Mutating a nanobody against an ACT domain-containing protein

The target is the ACT domain-containing protein ACR from malvids, a group of flowering plants, and the sequence used may be just one domain of it. The site combines a helix, the strands beside it and nearby loops. The binder is a 125-residue nanobody that reaches this surface with its three variable loops, CDR1, CDR2 and CDR3.

Target sequence: MYAYFCCRVVIDNNACEDATVIQVDSVNKHGILLEVVQVLTDMNLTITKAYISFDGGWFMVVYNVVDNDGNKIRDKEVMDYIQSES

Starting nanobody: QVQLQESGGGLVQPGGSLRLSCAASGLTDSILLDGWFRQAPGKEREFVAMIMVQINIQDYADSVKGRFTISRDNGKNTVYLQMDSLKPEDTAVYYCAALSYDDDDDDPNSLYNSWGQGTQVTVSS

Here is the predicted structure of the unmutated complex.
């Protein structure tokens, strides 16, 4: 069995009035902070706030994210891409 | 390897201000996250502030919001903690910390993998 390195990603449009909330959990703290940020930036999304915590060998980051117009992410194809690429 | 060196601590009256600096040296291009922590005598070390280097996003402990500001000078690889409206309960040793992605001895049980030696801040009449 080989170690996996992918994140658990939860996208929530109801947790924040002004932004899409993306929660990422992983044992890979470098991936959470580097690769996930790169995916979001490549999709022309802006991170407006981030919260980082660590518990029991797992890193959790919560990103507040908006599109170029300052709106929540509503496009299902964009949300599916974020989840699959993470 | 990243080495961190704090400076700027000292004695200040309540209501005063101090600015702490944390200079990074070594493989500084790999730093993803900088943080400030503090430890008062007889207490556990607690989070104060952090900054995500690539996207310039900050977060603060509730006890310091509105009074402390973290910032980073990327050209100097130096992170700062501006401390205003200081209170006696802010008295502690302040530590800077960093997370870098190219450290072979990365601890899987800790978010930060580099720590400074600490600088004393004392807020007293």
């Amino acid at each position: 069995m080989y170690a996996y390195f992918c994140c658990r990603v939860v996208i929530d449009n109801n947790a924040c009035e002004d932004a899409t909330v993306i929660q990422v959990d992983s044992v890979n703290k470098h991936g959470i902070l580097l690769e996930v940020v790169q995916v979001l930036t490549d999709m022309n999304l802006t991170i407006t706030k981030a919260y980082i915590s660590f518990d029991g060998g797992w890193f959790m980051v919560v990103y507040n994210v908006v599109d170029n117009d300052g709106n929540k992410i509503r496009d299902k194809e964009v949300m599916d891409y974020i989840q699959s690429e993470s | 390897q990243v080495q961190l060196q704090e400076s700027g601590g000292g004695l200040v009256q309540p209501g005063g201000s101090l600015r702490l600096s944390c200079a990074a040296s070594g493989l500084t291009d790999s730093i993803l996250l900088d943080g400030w922590f503090r430890q008062a005598p007889g207490k556990e070390r607690e989070f104060v502030a952090m900054i995500m280097v690539q996207i310039n996003i900050q977060d603060y402990a509730d006890s310091v919001k509105g009074r402390f500001t973290i910032s980073r000078d990327n050209g100097k690889n130096t992170v700062y903690l501006q401390m205003d409206s200081l209170k006696p309960e802010d008295t502690a040793v302040y530590y800077c910390a960093a997370l870098s992605y190219d450290d072979d001895d990365d601890d899987p049980n800790s978010l930060y993998n580099s720590w400074g030696q600490g600088t004393q801040v004392t807020v007293s009449s």

Residues are numbered sequentially along each chain, not by an antibody scheme. All structures and binding changes here come from computation, with nothing measured at the bench. Each step mutates the baseline, meaning the best design so far, and is judged against it.

Step 1. Serine 110 in CDR3, which makes a backbone hydrogen bond with target Lys29, changes to aspartate. The mutation is expected to leave the complex about as strong as before. Asp110 keeps the same bond, which probably depends little on the side chain, and its charge adds no salt bridge. The starting design remains the baseline.

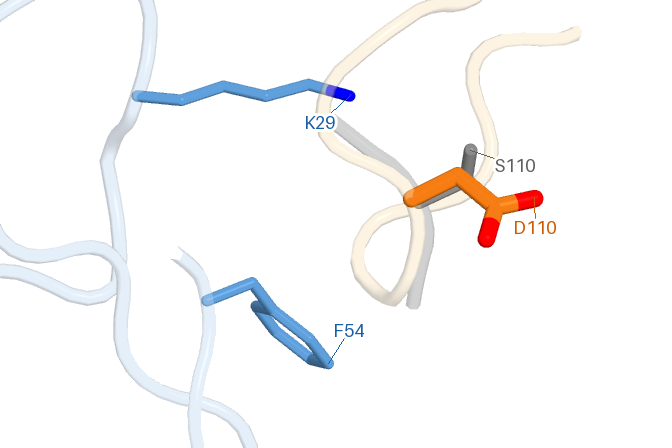
Serine 110 to aspartate near target Lys29 and Phe54, with the old side chain gray, the new one orange and target residues blue. In every panel, a dashed line is a polar contact in that particular model; a bond that most other predictions lack is treated as absent in the text.

Step 2. Methionine 52 changes to threonine and isoleucine 55 to alanine in CDR2, and aspartate 106 to asparagine in CDR3. Met52 packs on target Ile52 and Tyr63, Ile55 on target Val37 and Ile47, and Asp106 forms a salt bridge with target Lys29. Relative to the baseline, predicted binding deteriorates sharply. No reliable pose emerges, and the set is dropped. Shrinking two hydrophobic side chains and removing a charge could each contribute.

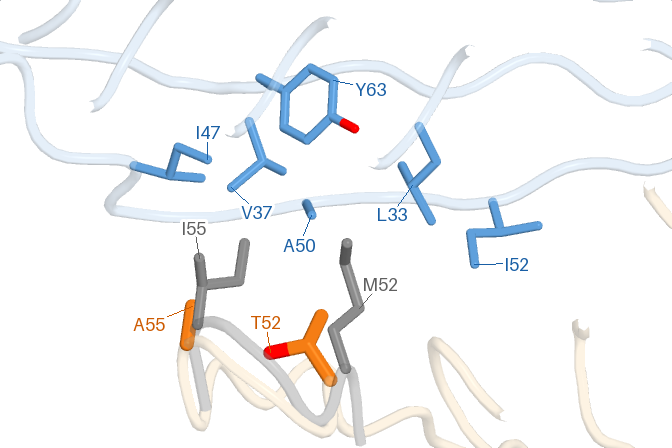
Methionine 52 to threonine and isoleucine 55 to alanine, with target Val37, Ile47, Ile52 and Tyr63.

Step 3. Aspartate 59 in CDR2, which rests on target Tyr51, changes to histidine. In CDR3, aspartate 107 changes to tyrosine and leucine 111 to aspartate. Both make backbone hydrogen bonds with target Lys29, and Leu111 also packs on target Ile52 and Phe59. Once mutated, the binder is predicted to grip far more loosely. It cannot be placed with confidence and is discarded. A charge in a hydrophobic patch is usually costly, making Asp111 one suspect among three.

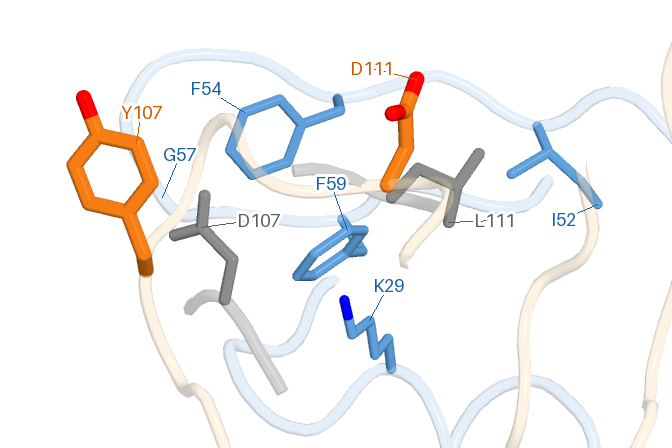
Leucine 111 to aspartate and aspartate 107 to tyrosine, overlaid on the earlier pose with target Lys29, Ile52 and Phe59.

Step 4. Aspartate 59, lying against target Tyr51, changes to asparagine alone. The computed verdict is strongly destabilizing for binding. No dependable pose is found, so Asp59 stays. Asparagine is nearly the same size but neutral, which suggests that the charge matters. Target Lys49 is nearby, though no salt bridge to it appears.

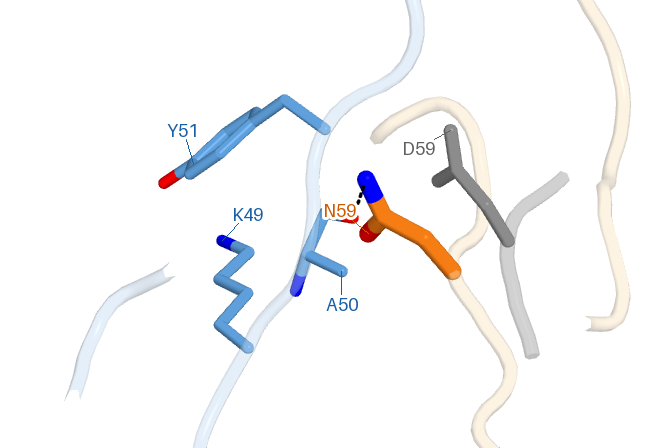
Aspartate 59 to asparagine beside target Lys49, Ala50 and Tyr51.

Step 5. Serine 100 and tyrosine 101 in CDR3 both change to aspartate. Ser100 makes a backbone hydrogen bond with target His30, and Tyr101 packs against that histidine. Predicted affinity is higher than the baseline's. Asp101 now hydrogen-bonds to His30, while Asp100 only grazes it. Binder Met52 gains contact with target Leu33, and binder Leu32 loses His30. Acidic groups plausibly suit this histidine and the neighboring lysine, although neither mutation is tested alone. The pair enters the baseline.

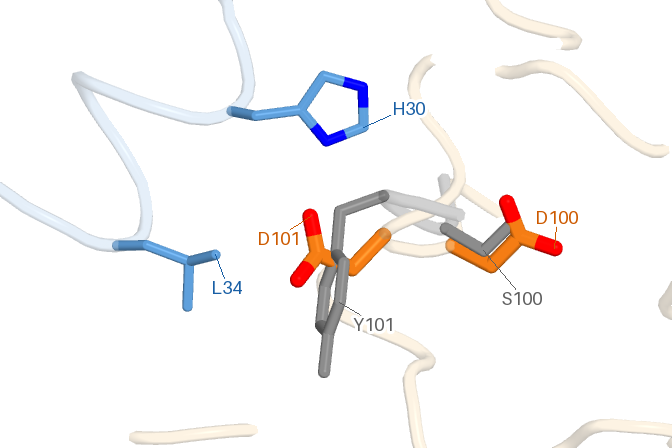
Tyrosine 101 to aspartate and serine 100 to aspartate, with target His30 and Leu34.

Step 6. Aspartate 34 in CDR1 changes to glutamate, methionine 52 to phenylalanine, and proline 108 in CDR3 to tyrosine. Asp34 has no lasting target contact, Met52 packs on target Leu33, Ala50, Ile52 and Tyr63, and Pro108 brushes target Phe54 and Phe59. Following these mutations, the binder is predicted to bind more tightly, and all three are kept.

The pose shifts. Phe52 trades target Tyr63 for Tyr51, Tyr108 packs on target Gly57 with a hydrogen bond between their backbones, and Glu34 still makes no steady contact. Binder Leu32, Leu33 and Gln54 gain packing on target Lys29, Leu33 and Leu34, respectively, while binder Asp106, Asp107 and Ser110 lose hydrogen bonds. The ring at 52 may fill the space between helix and strand better, but the credit belongs to the set.

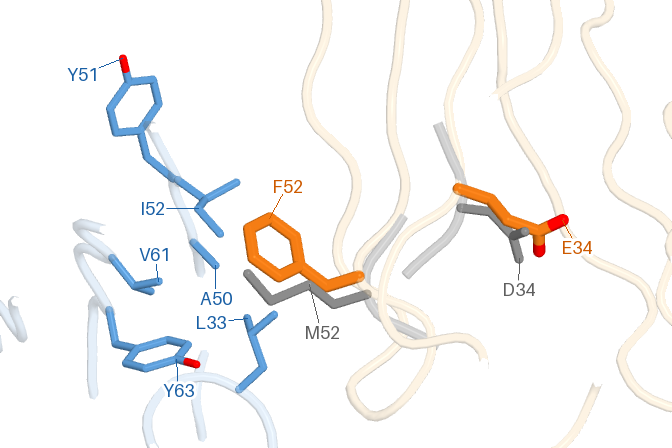
Methionine 52 to phenylalanine and aspartate 34 to glutamate, with target Leu33, Ala50, Tyr51 and Ile52.

Step 7. Aspartate 59, now only skimming target Ala50 and Tyr51, changes to tyrosine. This is expected to weaken the complex greatly. The variant has no trustworthy pose and is set aside. Such light contacts do not explain the sensitivity, but histidine, asparagine and tyrosine all remove the negative charge, which may support the interface indirectly.

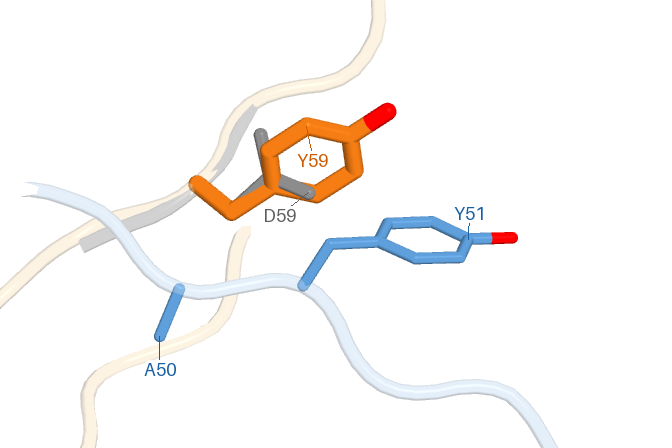
Aspartate 59 to tyrosine, overlaid on the earlier pose with target Ala50 and Tyr51.

Step 8. Isoleucine 57 in CDR2 changes to leucine, and leucine 111 to tyrosine. Ile57 lies along target Thr48, Lys49 and Ala50, and Leu111 sits against target Ile52, Phe54 and Phe59. Against the baseline, modelled binding falls steeply. The placement becomes uncertain, and neither mutation is kept. Tyrosine may be too bulky or polar for that hydrophobic cluster, or leucine's different branching may fit the strand poorly.

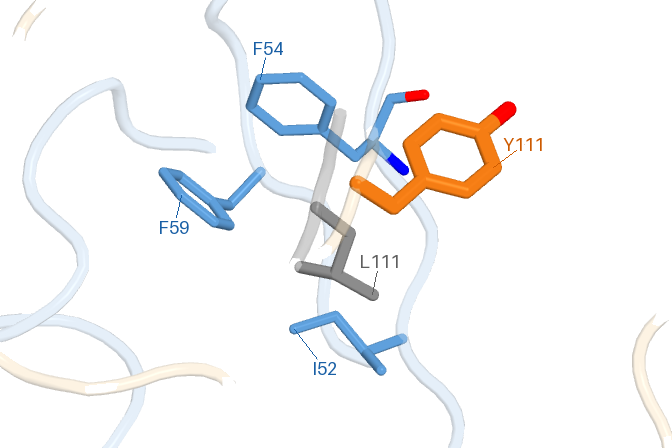
Leucine 111 to tyrosine, overlaid on the earlier pose with target Ile52, Phe54 and Phe59.

Step 9. Leucine 32 in CDR1 changes to methionine, while isoleucine 55 and leucine 99 (CDR3) change to arginine. Leu32 packs on target Lys29, Leu33 and Leu34, Ile55 on target Val37 and Ile47, and Leu99 on target Lys29. With these in place, the predicted grip is much looser. No convincing pose results, and the baseline stands. Arg55 would bring charge into a hydrophobic spot and Arg99 would face another positive residue, so either could be responsible.

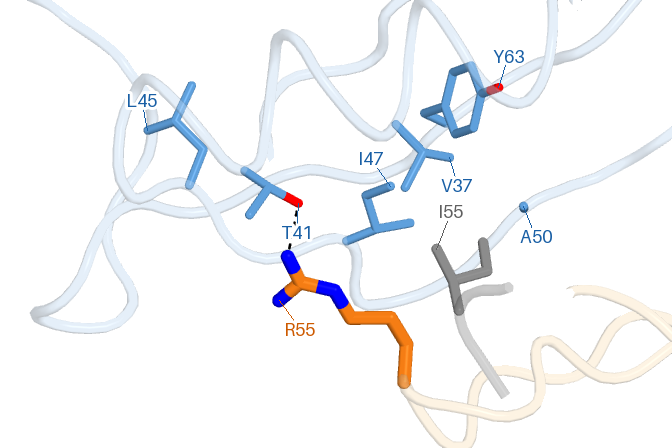
Isoleucine 55 to arginine, with target Val37, Thr41, Leu45 and Ile47.

Step 10. Asparagine 109 in CDR3, in glancing contact with target Phe54, changes to serine. The mutation is computed to stabilize binding, and it joins the baseline. Ser109 touches Phe54 just as lightly, so the contacts offer no explanation. A smaller side chain may simply let the loop settle more easily.

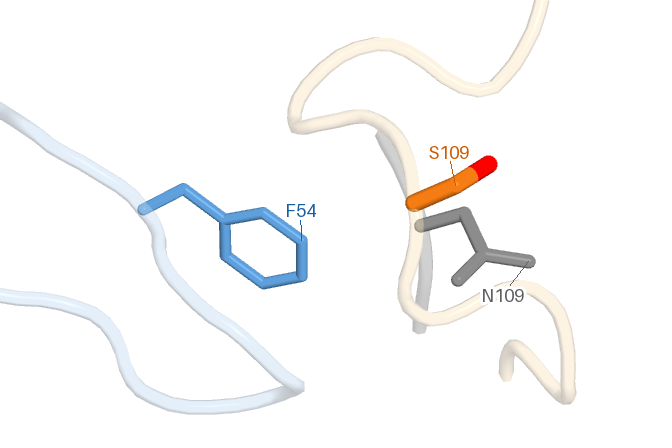
Asparagine 109 to serine beside target Phe54.

Step 11. Phenylalanine 52 changes to glutamine, and aspartate 101 back to tyrosine. Phe52 packs on target Leu33, Ala50, Tyr51 and Ile52, while Asp101 rests on target His30 and hydrogen-bonds to it. Predicted affinity is far lower. The variant lacks a reliable pose and is dropped. It gives up both a hydrophobic ring and a hydrogen-bonding acid, and this step cannot apportion the cost.

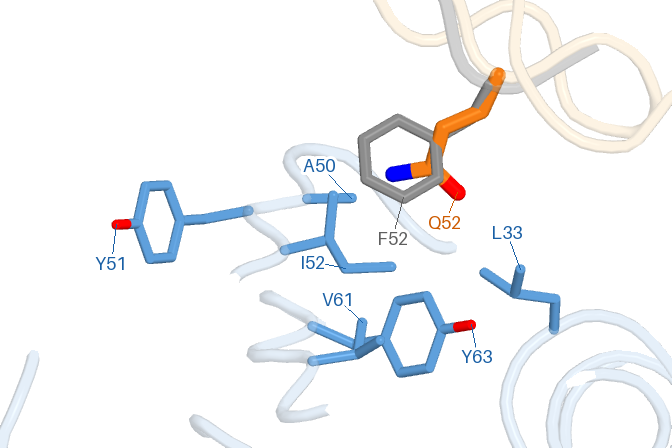
Phenylalanine 52 to glutamine, overlaid on the earlier pose with target Leu33, Ala50, Tyr51 and Ile52.

Step 12. Glutamine 58 in CDR2, which has no steady target contact, changes to proline. Aspartate 105 in CDR3, salt-bridged to target Lys29, changes to serine. Afterward, the binder is expected to bind more tightly, and both mutations carry forward. Neither new residue holds a contact, and binder Ile57 loses target Ala50, so the contacts do not account for the gain. Proline may stiffen CDR2, and Asp105 may be redundant among so many aspartates.

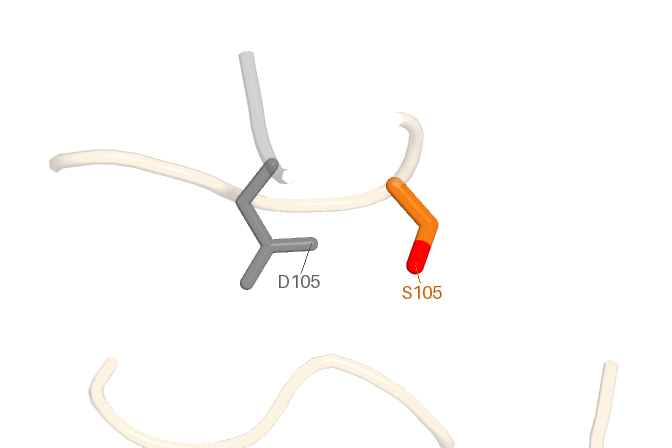
Aspartate 105 to serine, with the old binder laid onto the new pose and no target residue close enough to draw.

Step 13. Aspartate 101, the hydrogen-bond partner of target His30, changes to histidine. Serine 109, which grazes target Phe54, changes to lysine. The pair is expected to weaken the complex substantially and is not kept. Neither new residue has a steady contact. Binder Ile57 regains target Ala50, but binder Leu32, Asp100 and Asp102 all lose target Lys29. Removing an acid and adding a base probably makes CDR3 a poorer match for that lysine.

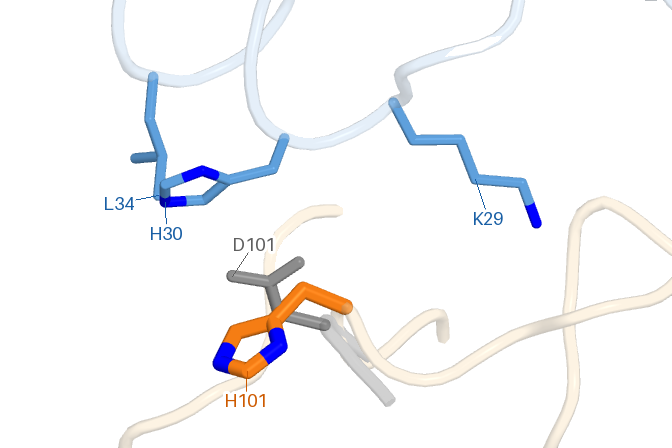
Aspartate 101 to histidine, with target Lys29, His30 and Leu34.

Step 14. Phenylalanine 52, packed on target Leu33, Ala50, Tyr51 and Ile52, changes to glutamine alone. Relative to the baseline, predicted binding deteriorates greatly, so Phe52 stays. Gln52 instead touches and hydrogen-bonds to target Tyr63. Binder Met50 and Ile57 gain packing, but binder Leu32, Asp100 and Asp102 let go of target Lys29. The new hydrogen bond apparently cannot replace the ring's hydrophobic bulk, a reading that also fits threonine in step 2.

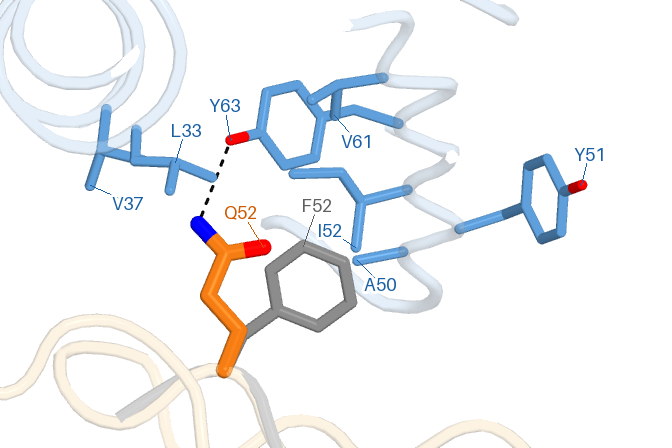
Phenylalanine 52 to glutamine, with target Leu33, Ala50, Tyr51, Ile52 and Tyr63.

Step 15. Leucine 33 in CDR1, which packs on the target's own Leu33 and Ile52, changes to lysine. Leucine 111, against target Ile52, Phe54 and Phe59, changes to phenylalanine. The resulting binder is predicted to grip much more loosely. Its pose is unresolved, and it is discarded. Lysine would bury a charge, and phenylalanine may crowd the cluster. Leucine's size and shape may matter at 111, though every replacement there comes with other mutations.

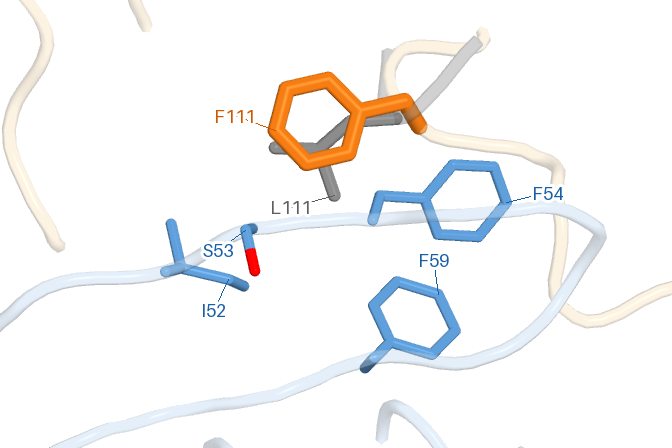
Leucine 111 to phenylalanine, overlaid on the earlier pose with target Ile52, Phe54 and Phe59.

Step 16. In CDR3, aspartate 103 changes to leucine, aspartate 106 to alanine and tyrosine 108 to arginine. Both aspartates form salt bridges with target Lys29, and Tyr108 now only brushes target Phe54, Gly56 and Gly57. The modelled effect on binding is severely destabilizing. No credible pose remains, and the baseline holds. Losing two acids while gaining a positive charge likely undermines the attraction to Lys29.

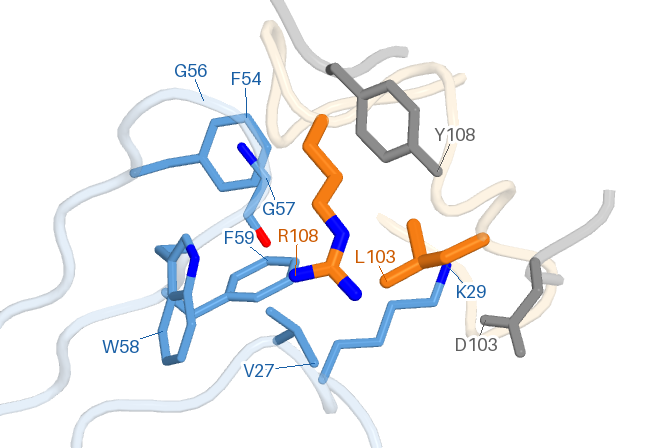
Tyrosine 108 to arginine and aspartate 103 to leucine, overlaid on the earlier pose with target Lys29, Phe54 and Gly57.

Step 17. Aspartate 100, which makes a backbone hydrogen bond with target Lys29, changes to tyrosine. Aspartate 106, salt-bridged to the same lysine, changes to glutamine. Computed affinity is much lower, and the pair is rejected. Neither new residue keeps a steady contact. Binder Leu99 and Tyr108 pick up target His30 and Asn28, respectively, but binder Leu32 and Phe52 lose target Leu33, and Leu32 also loses Lys29. The acids may help hold the hydrophobic contacts in register.

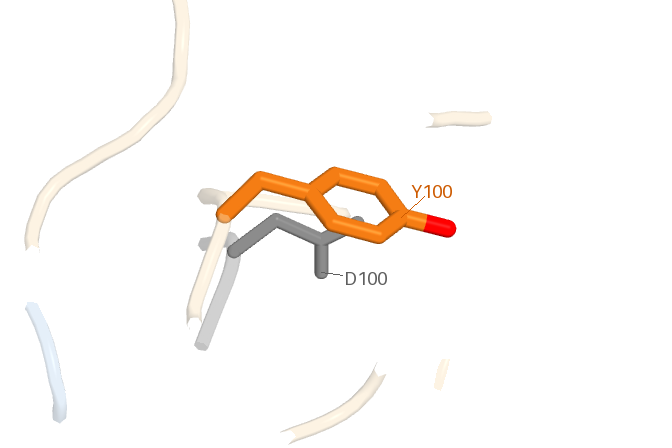
Aspartate 100 to tyrosine, with no target residue close enough to draw.

The best design is the baseline from step 12, carrying Glu34, Phe52, Pro58, Asp100, Asp101, Ser105, Tyr108 and Ser109. It is predicted to bind far better than the starting nanobody, with a confidently modelled interface.

Final nanobody: QVQLQESGGGLVQPGGSLRLSCAASGLTDSILLEGWFRQAPGKEREFVAMIFVQINIPDYADSVKGRFTISRDNGKNTVYLQMDSLKPEDTAVYYCAALDDDDDSDDYSSLYNSWGQGTQVTVSS

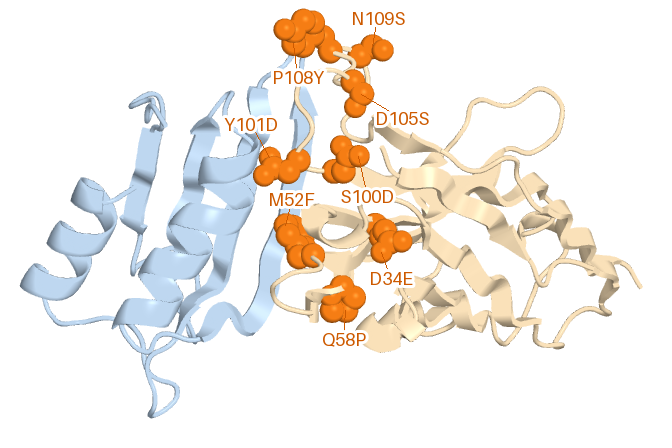
The final complex, with the target pale blue, the binder pale orange and side chains that differ from the start as orange spheres.

The predictions favor a binder with hydrophobic packing beside an acidic CDR3. Position 52 does best with a large nonpolar side chain, here phenylalanine, against target Leu33, Ala50, Tyr51 and Ile52. Around it, binder Leu32 and Leu33 cover the helix, Ile55 meets target Val37 and Ile47, Ile57 follows the strand, and Leu111 fits against target Ile52, Phe54 and Phe59. These supporting residues are only changed in combinations, so their individual importance is less certain.

At target Lys29 and His30, the predictions favor binder Asp101 for the histidine, Asp103 and Asp106 for salt bridges to the lysine, and Asp100 and Asp102 for backbone hydrogen bonds. Not every acid counts, since Asp105 can go and Asp110 adds nothing. They also favor keeping Asp59 despite its slight contact, and serine over asparagine at 109. They argue against polar residues at 52, charges in the hydrophobic patches, aromatic rings at 111, and making CDR3 more positive around the target's lysine.